# Mutating a Minibinder Against a DUF3791 Domain-Containing Protein

The target is a bacterial DUF3791 domain-containing protein.

Target sequence: MSKEGEFFIYLLERYADFKKQKASDILKLWDEADLTKLIYDLYEIYHVERLENAFEDIDILLKERSGLVEA

Starting binder: MKVKISLAVLKKKAKRALRKLEENGVPGEELEEVIEVIDVVEDLEDEDEDDEDSEEYAELLEELIRKLKSAMKVLEAVRRRRRR

Every structure and every verdict on binding below was computed; none has been tested by experiment.

## K to Q at Position 13, L to F at Position 68

The starting design was the first incumbent, the one to beat. Its K13, on helix 1, formed salt bridges with the target's E49 and D57 and packed against D57. L68, on helix 3, packed against the target's I45. The first candidate changed both.

Predicted affinity decreased sharply, and the incumbent stayed. The model gave no trustworthy placement, so the new contacts can't be read. Glutamine is neutral and cannot form K13's salt bridges, while phenylalanine is bulkier than leucine. Either may have hurt.

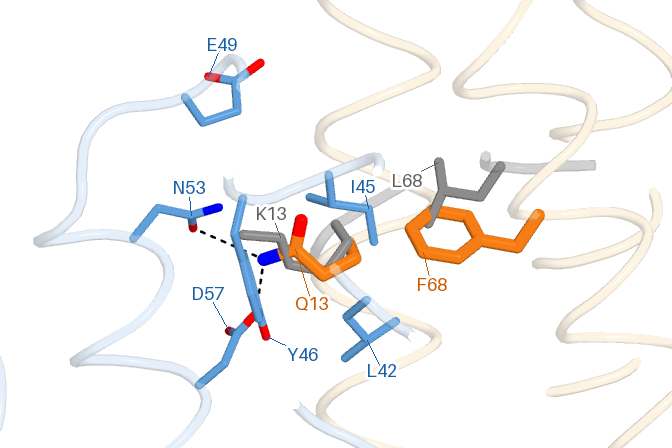
Close-up of K to Q at position 13 and L to F at position 68, with the old side chains in gray, the new ones in orange and target residues including I45, E49 and D57 in blue. Dashes in these pictures mark polar contacts in a single prediction; the text goes by what most predictions agree on, which may be fewer bonds.

## A to S at Position 8, L to Q at Position 68

A8, on helix 1, had only a marginal contact with the target's E64. L68 again began packed against I45.

This candidate was predicted to impair binding severely, and the incumbent was kept. Once more the pose was too uncertain to interpret. Putting a polar side chain where a hydrophobic one met I45 is the likelier cost, though the mutation at position 8 came with it.

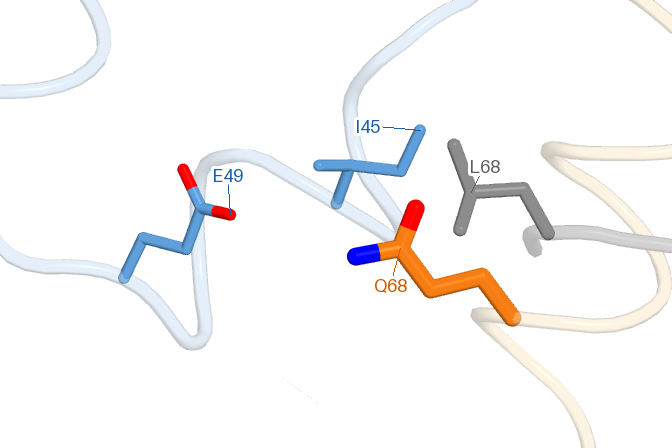
Close-up of L to Q at position 68, laid onto the earlier design's pose, near the target's I45 and E49.

## I to V at Position 5, R to Y at Position 16

I5, in the binder's opening loop, packed on the target's L38. R16, on helix 1, made a salt bridge with E49 and packed on N53.

Predicted affinity was lower, so the incumbent held. V5 still packed on L38. Y16 rested against E49 but, being uncharged, could not replace the salt bridge, which may explain the loss. Farther off, the binder's M72 and E76 also lost their packing on the target's V48.

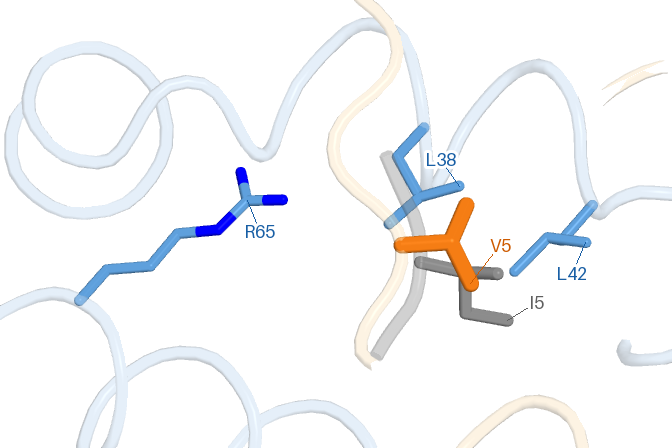
Close-up of I to V at position 5 beside the target's L38, L42 and R65.

## M to S at Position 1, K to Y at Position 13

M1, at the start of the loop, had a marginal contact with the target's D34. K13 still held its salt bridges to E49 and D57.

The model predicted a large drop in affinity, and this candidate was dropped. It had no reliable pose. Tyrosine brings bulk and an aromatic ring but no positive charge for the two acids, a plausible reason, though the change at position 1 can't be ruled out.

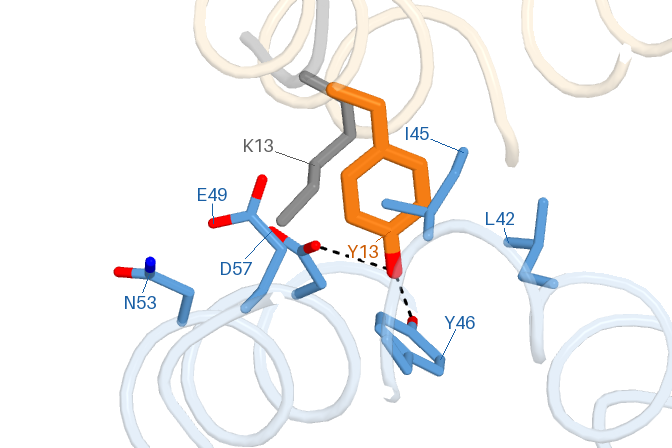
Close-up of K to Y at position 13, with target residues including Y46, E49 and D57.

## K to N at Position 13, M to L at Position 72

K13 was paired with E49 and D57 as before. M72, on helix 3, packed on the target's I45 and V48.

Predicted affinity was essentially unchanged, and the incumbent remained. N13 hydrogen-bonded to the target's N53 and D57, while L72 kept I45 but lost V48. Elsewhere, the binder's K12 gained a hydrogen bond to N53 and its K20 a salt bridge with E49. These new polar contacts may have offset what was lost.

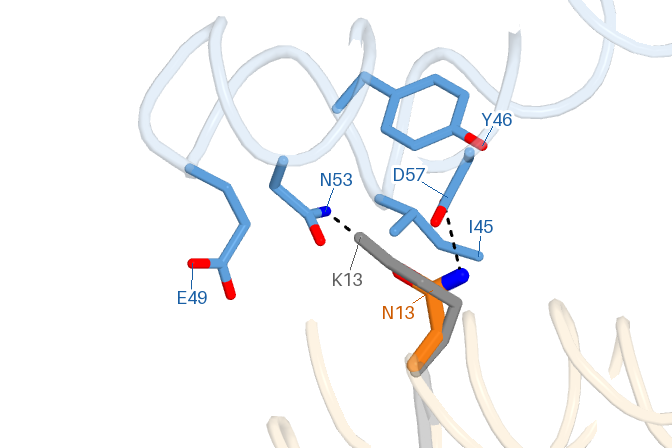
Close-up of K to N at position 13, with target residues including E49, N53 and D57.

## M to N at Position 1, R to H at Position 16

M1 contributed little beyond its marginal contact with D34. R16 made its salt bridge with E49 and packed on N53.

This candidate was predicted to improve binding and became the incumbent, so both mutations were carried forward. N1 had no steady contact with the target. H16 hydrogen-bonded to E49 and packed against it. Histidine can offer E49 both polar and packing contacts, but the contacts don't show why that should beat a salt bridge, and the two mutations were not separated.

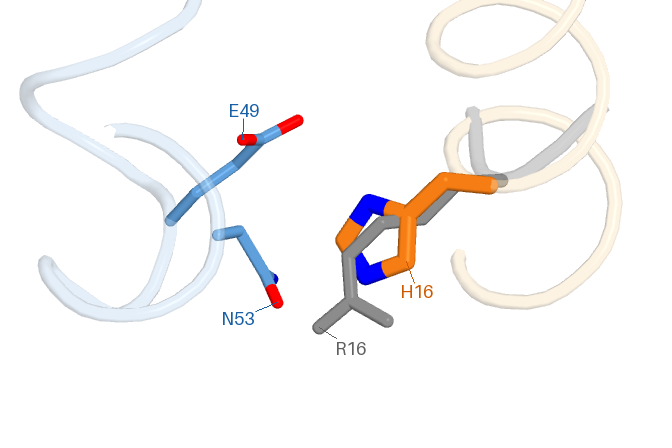
Close-up of R to H at position 16 beside the target's E49 and N53.

## K to R at Position 12, K to E at Position 13

K12, on helix 1, formed salt bridges with the target's E56 and D57. Its neighbor K13 did so with E49 and D57.

Predicted affinity fell by a large margin, and the incumbent survived. No pose could be trusted. The swap at position 12 preserved positive charge, whereas the one at position 13 reversed it, setting a negative side chain among the target's acids. Repulsion there is the likeliest reason.

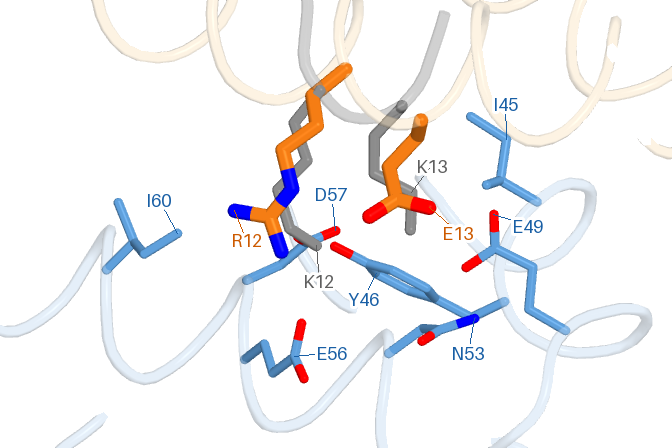
Close-up of K to R at position 12 and K to E at position 13, laid onto the earlier design's pose, near target residues including E49, E56 and D57.

## K to G at Position 4, K to R at Position 12

K4, in the loop, used its backbone, not its side chain, to hydrogen-bond to the target's R65. K12 was again paired with E56 and D57.

Predicted affinity increased, and this candidate became the new incumbent with both mutations. G4 kept the backbone hydrogen bond. R12 kept both salt bridges and also packed on the target's I60, while the binder's E76 lost its packing on H47. The longer arginine side chain may have helped by adding that contact, but credit must be shared with position 4.

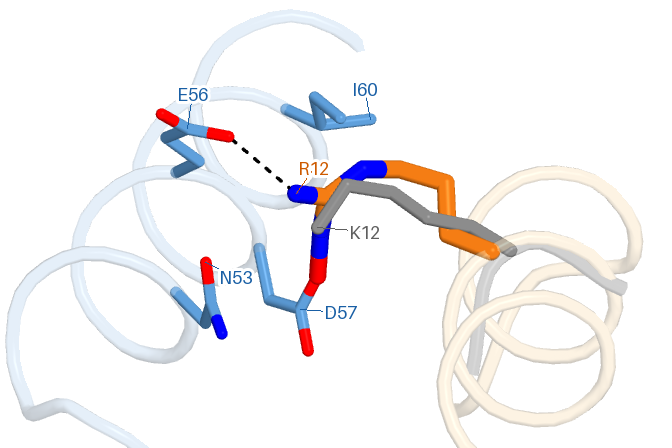
Close-up of K to R at position 12, with the target's N53, E56, D57 and I60.

## E to K at Position 22, E to A at Position 56

Both residues belong to the binder, E22 on helix 1 and E56 on helix 3. Neither had steady contact with the target.

The prediction barely moved, and the incumbent was retained. K22 and A56 did not touch the target either. The binder's L75 now packed on the target's V48, with no net benefit. Little change is what one would expect from positions away from the interface.

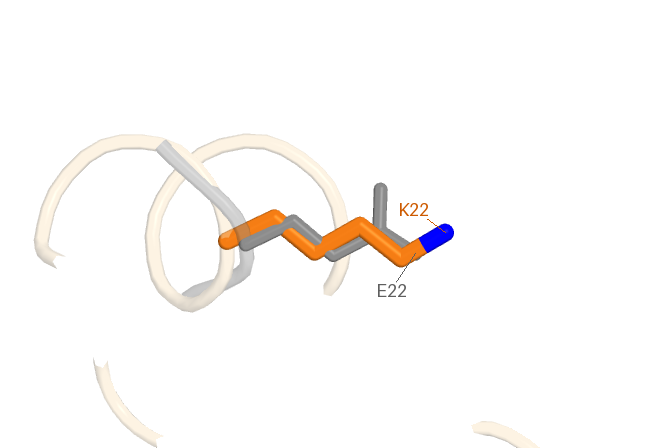
Close-up of E to K at position 22, where no target residue is close enough to be drawn.

## R to Q at Position 84

R84, the binder's last residue, ended a run of arginines and had no steady contact with the target.

Changed alone, it was predicted to improve binding, and the mutation was carried forward in a new incumbent. Q84 did not touch the target either. L75 gained packing on V48, but the same gain had accompanied no improvement in the previous candidate. The contacts therefore don't explain the result.

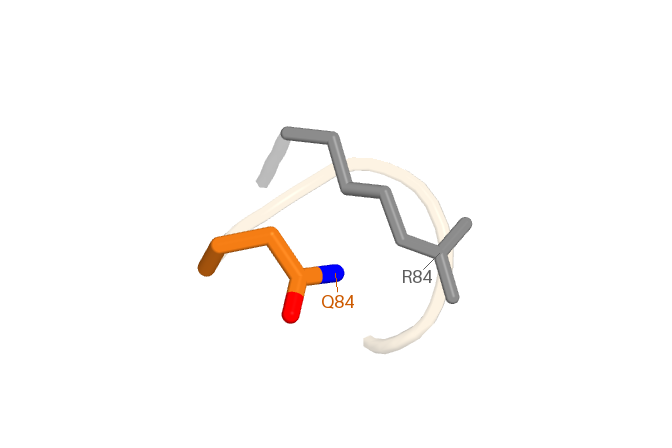
Close-up of R to Q at position 84, with the old binder laid onto the new pose and no target residue close enough to be drawn.

## H to R at Position 16, I to V at Position 38

In this incumbent, H16 hydrogen-bonded to the target's E49 and N53 and packed on E49. I38, on helix 2, had no steady contact with the target.

Predicted affinity decreased, leaving the incumbent in place. R16 packed only on N53, V38 still made no contact, and L75 lost V48. The loss of H16's contacts with E49 probably mattered.

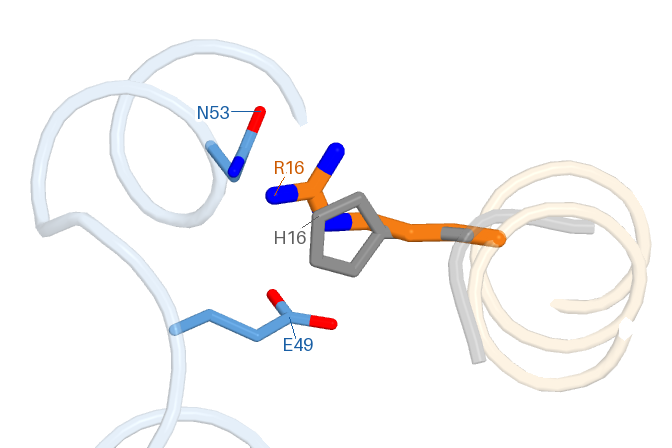
Close-up of H to R at position 16 beside the target's E49 and N53.

## K to N at Position 2, S to T at Position 6

Both sit in the opening loop. K2 had no steady contact with the target, while S6 hydrogen-bonded to E64.

The candidate was predicted to bind far more weakly and was set aside. Yet T6 kept the hydrogen bond and also packed on E64, and N2 remained out of contact. Only L75's packing on V48 disappeared. The contacts don't account for so large a drop.

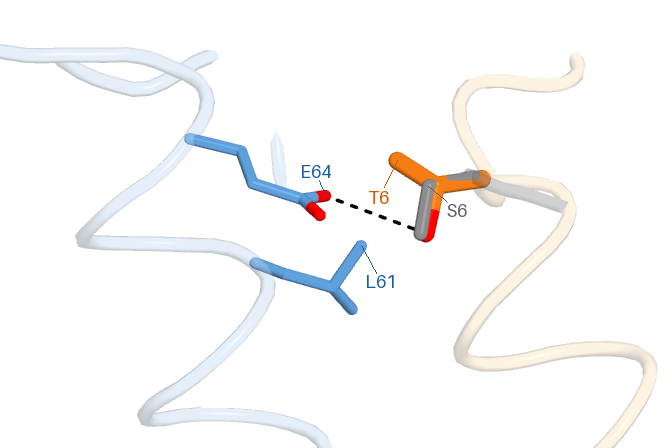
Close-up of S to T at position 6 beside the target's L61 and E64.

## K to I at Position 13, H to R at Position 16

K13 had its salt bridges to E49 and D57 and packed on both. H16 had its hydrogen bonds to E49 and N53.

Predicted affinity held roughly level, so the incumbent was not replaced. I13 turned to hydrophobic packing on the target's I45. R16 now formed salt bridges with E49 and D57 and packed on E49 and N53, though L75 lost V48. Arginine may have supplied the positive charge that left position 13.

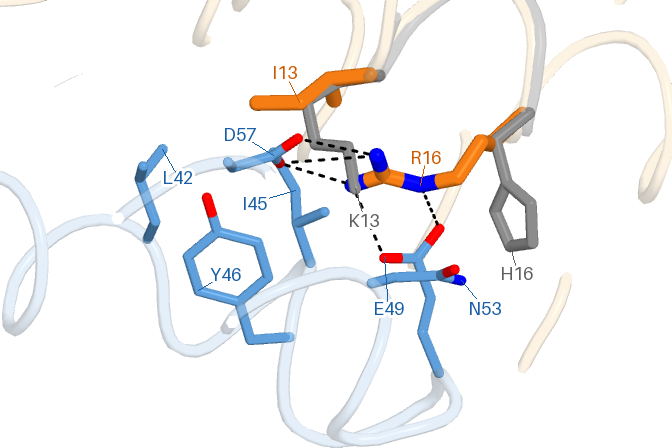
Close-up of K to I at position 13 and H to R at position 16, with target residues including I45, E49 and D57.

## E to D at Position 76, R to P at Position 79

On helix 3, E76 hydrogen-bonded to the target's H47 and packed on H47 and V48. R79 used its side chain to hydrogen-bond to the backbone of V48.

Binding was predicted to be impaired, and the incumbent stayed. D76 kept the hydrogen bond to H47 and the packing on V48, but P79 had no steady contact, and L75 lost V48 too. Proline lacks a polar side chain to replace arginine's hydrogen bond, a likely part of the cost.

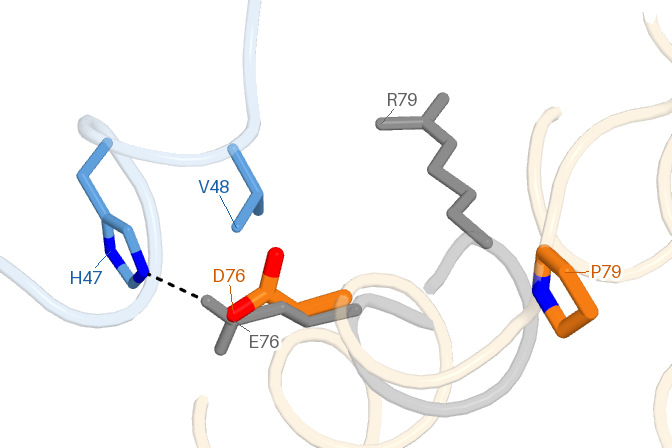
Close-up of E to D at position 76 and R to P at position 79, beside the target's H47 and V48.

## G to D at Position 4, K to M at Position 13

G4 held its backbone hydrogen bond to R65, and K13 its salt bridges to E49 and D57.

A steep fall in predicted affinity followed, and neither mutation was kept. D4 lost the hydrogen bond and only grazed E64. M13 packed on the target's L42, I45 and Y46, and L68 gained I45, but E76 and R79 lost their contacts with V48. Hydrophobic packing apparently did not repay the lost polar and charged contacts, though the two mutations can't be told apart.

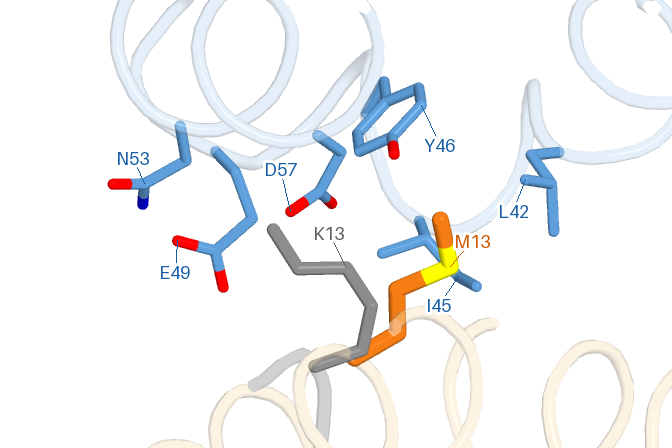
Close-up of K to M at position 13, with target residues including L42, I45, Y46 and E49.

## H to R at Position 16

This candidate changed only H16, with its hydrogen bonds to E49 and N53 and its packing on E49.

Predicted affinity was much lower, and the incumbent kept histidine. R16 packed on N53 but had no modelled contact with E49. Arginine carries a suitable charge for that acid, so the likely problem is that the charge went unpaired here.

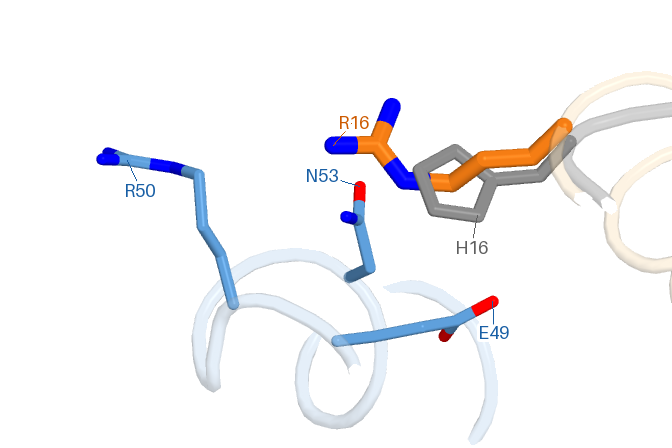
Close-up of H to R at position 16, with the target's E49, R50 and N53.

## M to H at Position 72, E to Y at Position 76

M72 packed on the target's I45, V48 and E49. E76 had its hydrogen bond to H47 and packed on H47 and V48.

Predicted affinity was lower, and the incumbent stood. H72 still packed on I45 and V48 and gained a hydrogen bond to E49. Y76 kept its packing but lost the hydrogen bond to H47. Nearby, K73 gained packing on E44, while K69 lost its salt bridge with E44 and L75 its packing on V48. The lost polar contacts may have outweighed the gains.

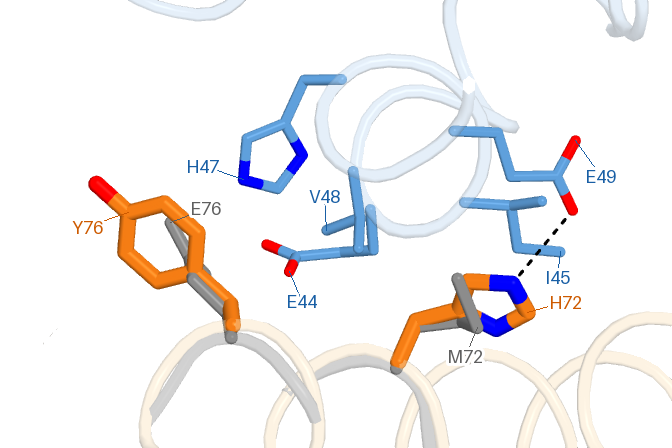
Close-up of M to H at position 72 and E to Y at position 76, with target residues including H47, V48 and E49.

## The Resulting Design

The best design was the incumbent carrying N1, G4, R12, H16 and Q84. Its predicted affinity was far higher than the starting design's.

Final binder: NKVGISLAVLKRKAKHALRKLEENGVPGEELEEVIEVIDVVEDLEDEDEDDEDSEEYAELLEELIRKLKSAMKVLEAVRRRRRQ

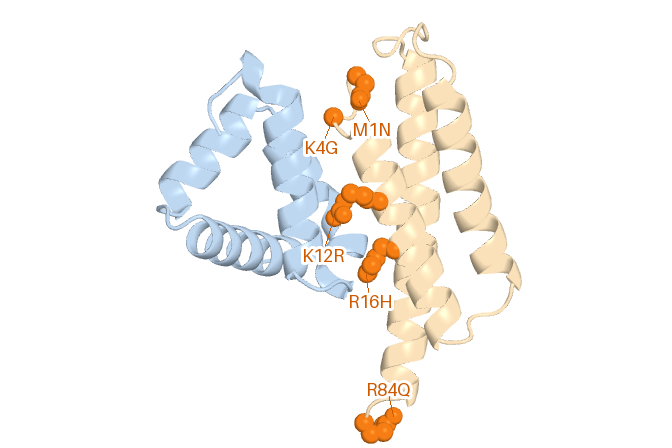
The whole final complex, with the target in pale blue, the binder in pale orange and the side chains that differ from the start as orange spheres.

## What This Target Wants From a Binder

The predictions favor positive charge on helix 1, facing the target's E49, E56 and D57. Position 12 suits a long, positive side chain, with arginine in the best design. Lysine is the safest choice at position 13: neutral replacements held level only when another binder residue formed a salt bridge with E49, and glutamate came with a large loss. Position 16 favors histidine. Arginine there did badly alone, and drew level only alongside isoleucine at position 13.

On helix 3, position 68 favors leucine near I45, and position 72 a hydrophobic side chain against I45 and V48. Glutamate at 76 and arginine at 79 add hydrogen bonds to H47 and the backbone of V48; the paired changes there were unfavorable, without showing which residue matters more. K69, never varied, pairs with E44.

In the loop, I5 meets L38 and S6 meets E64. Position 4 needs its backbone free to bond R65, and glycine allows that. Avoid adding acids beside the target's own, or trading helix 1's charged contacts for grease alone. Finally, residues off the interface can still matter, as position 84 showed, for reasons the contacts don't reveal.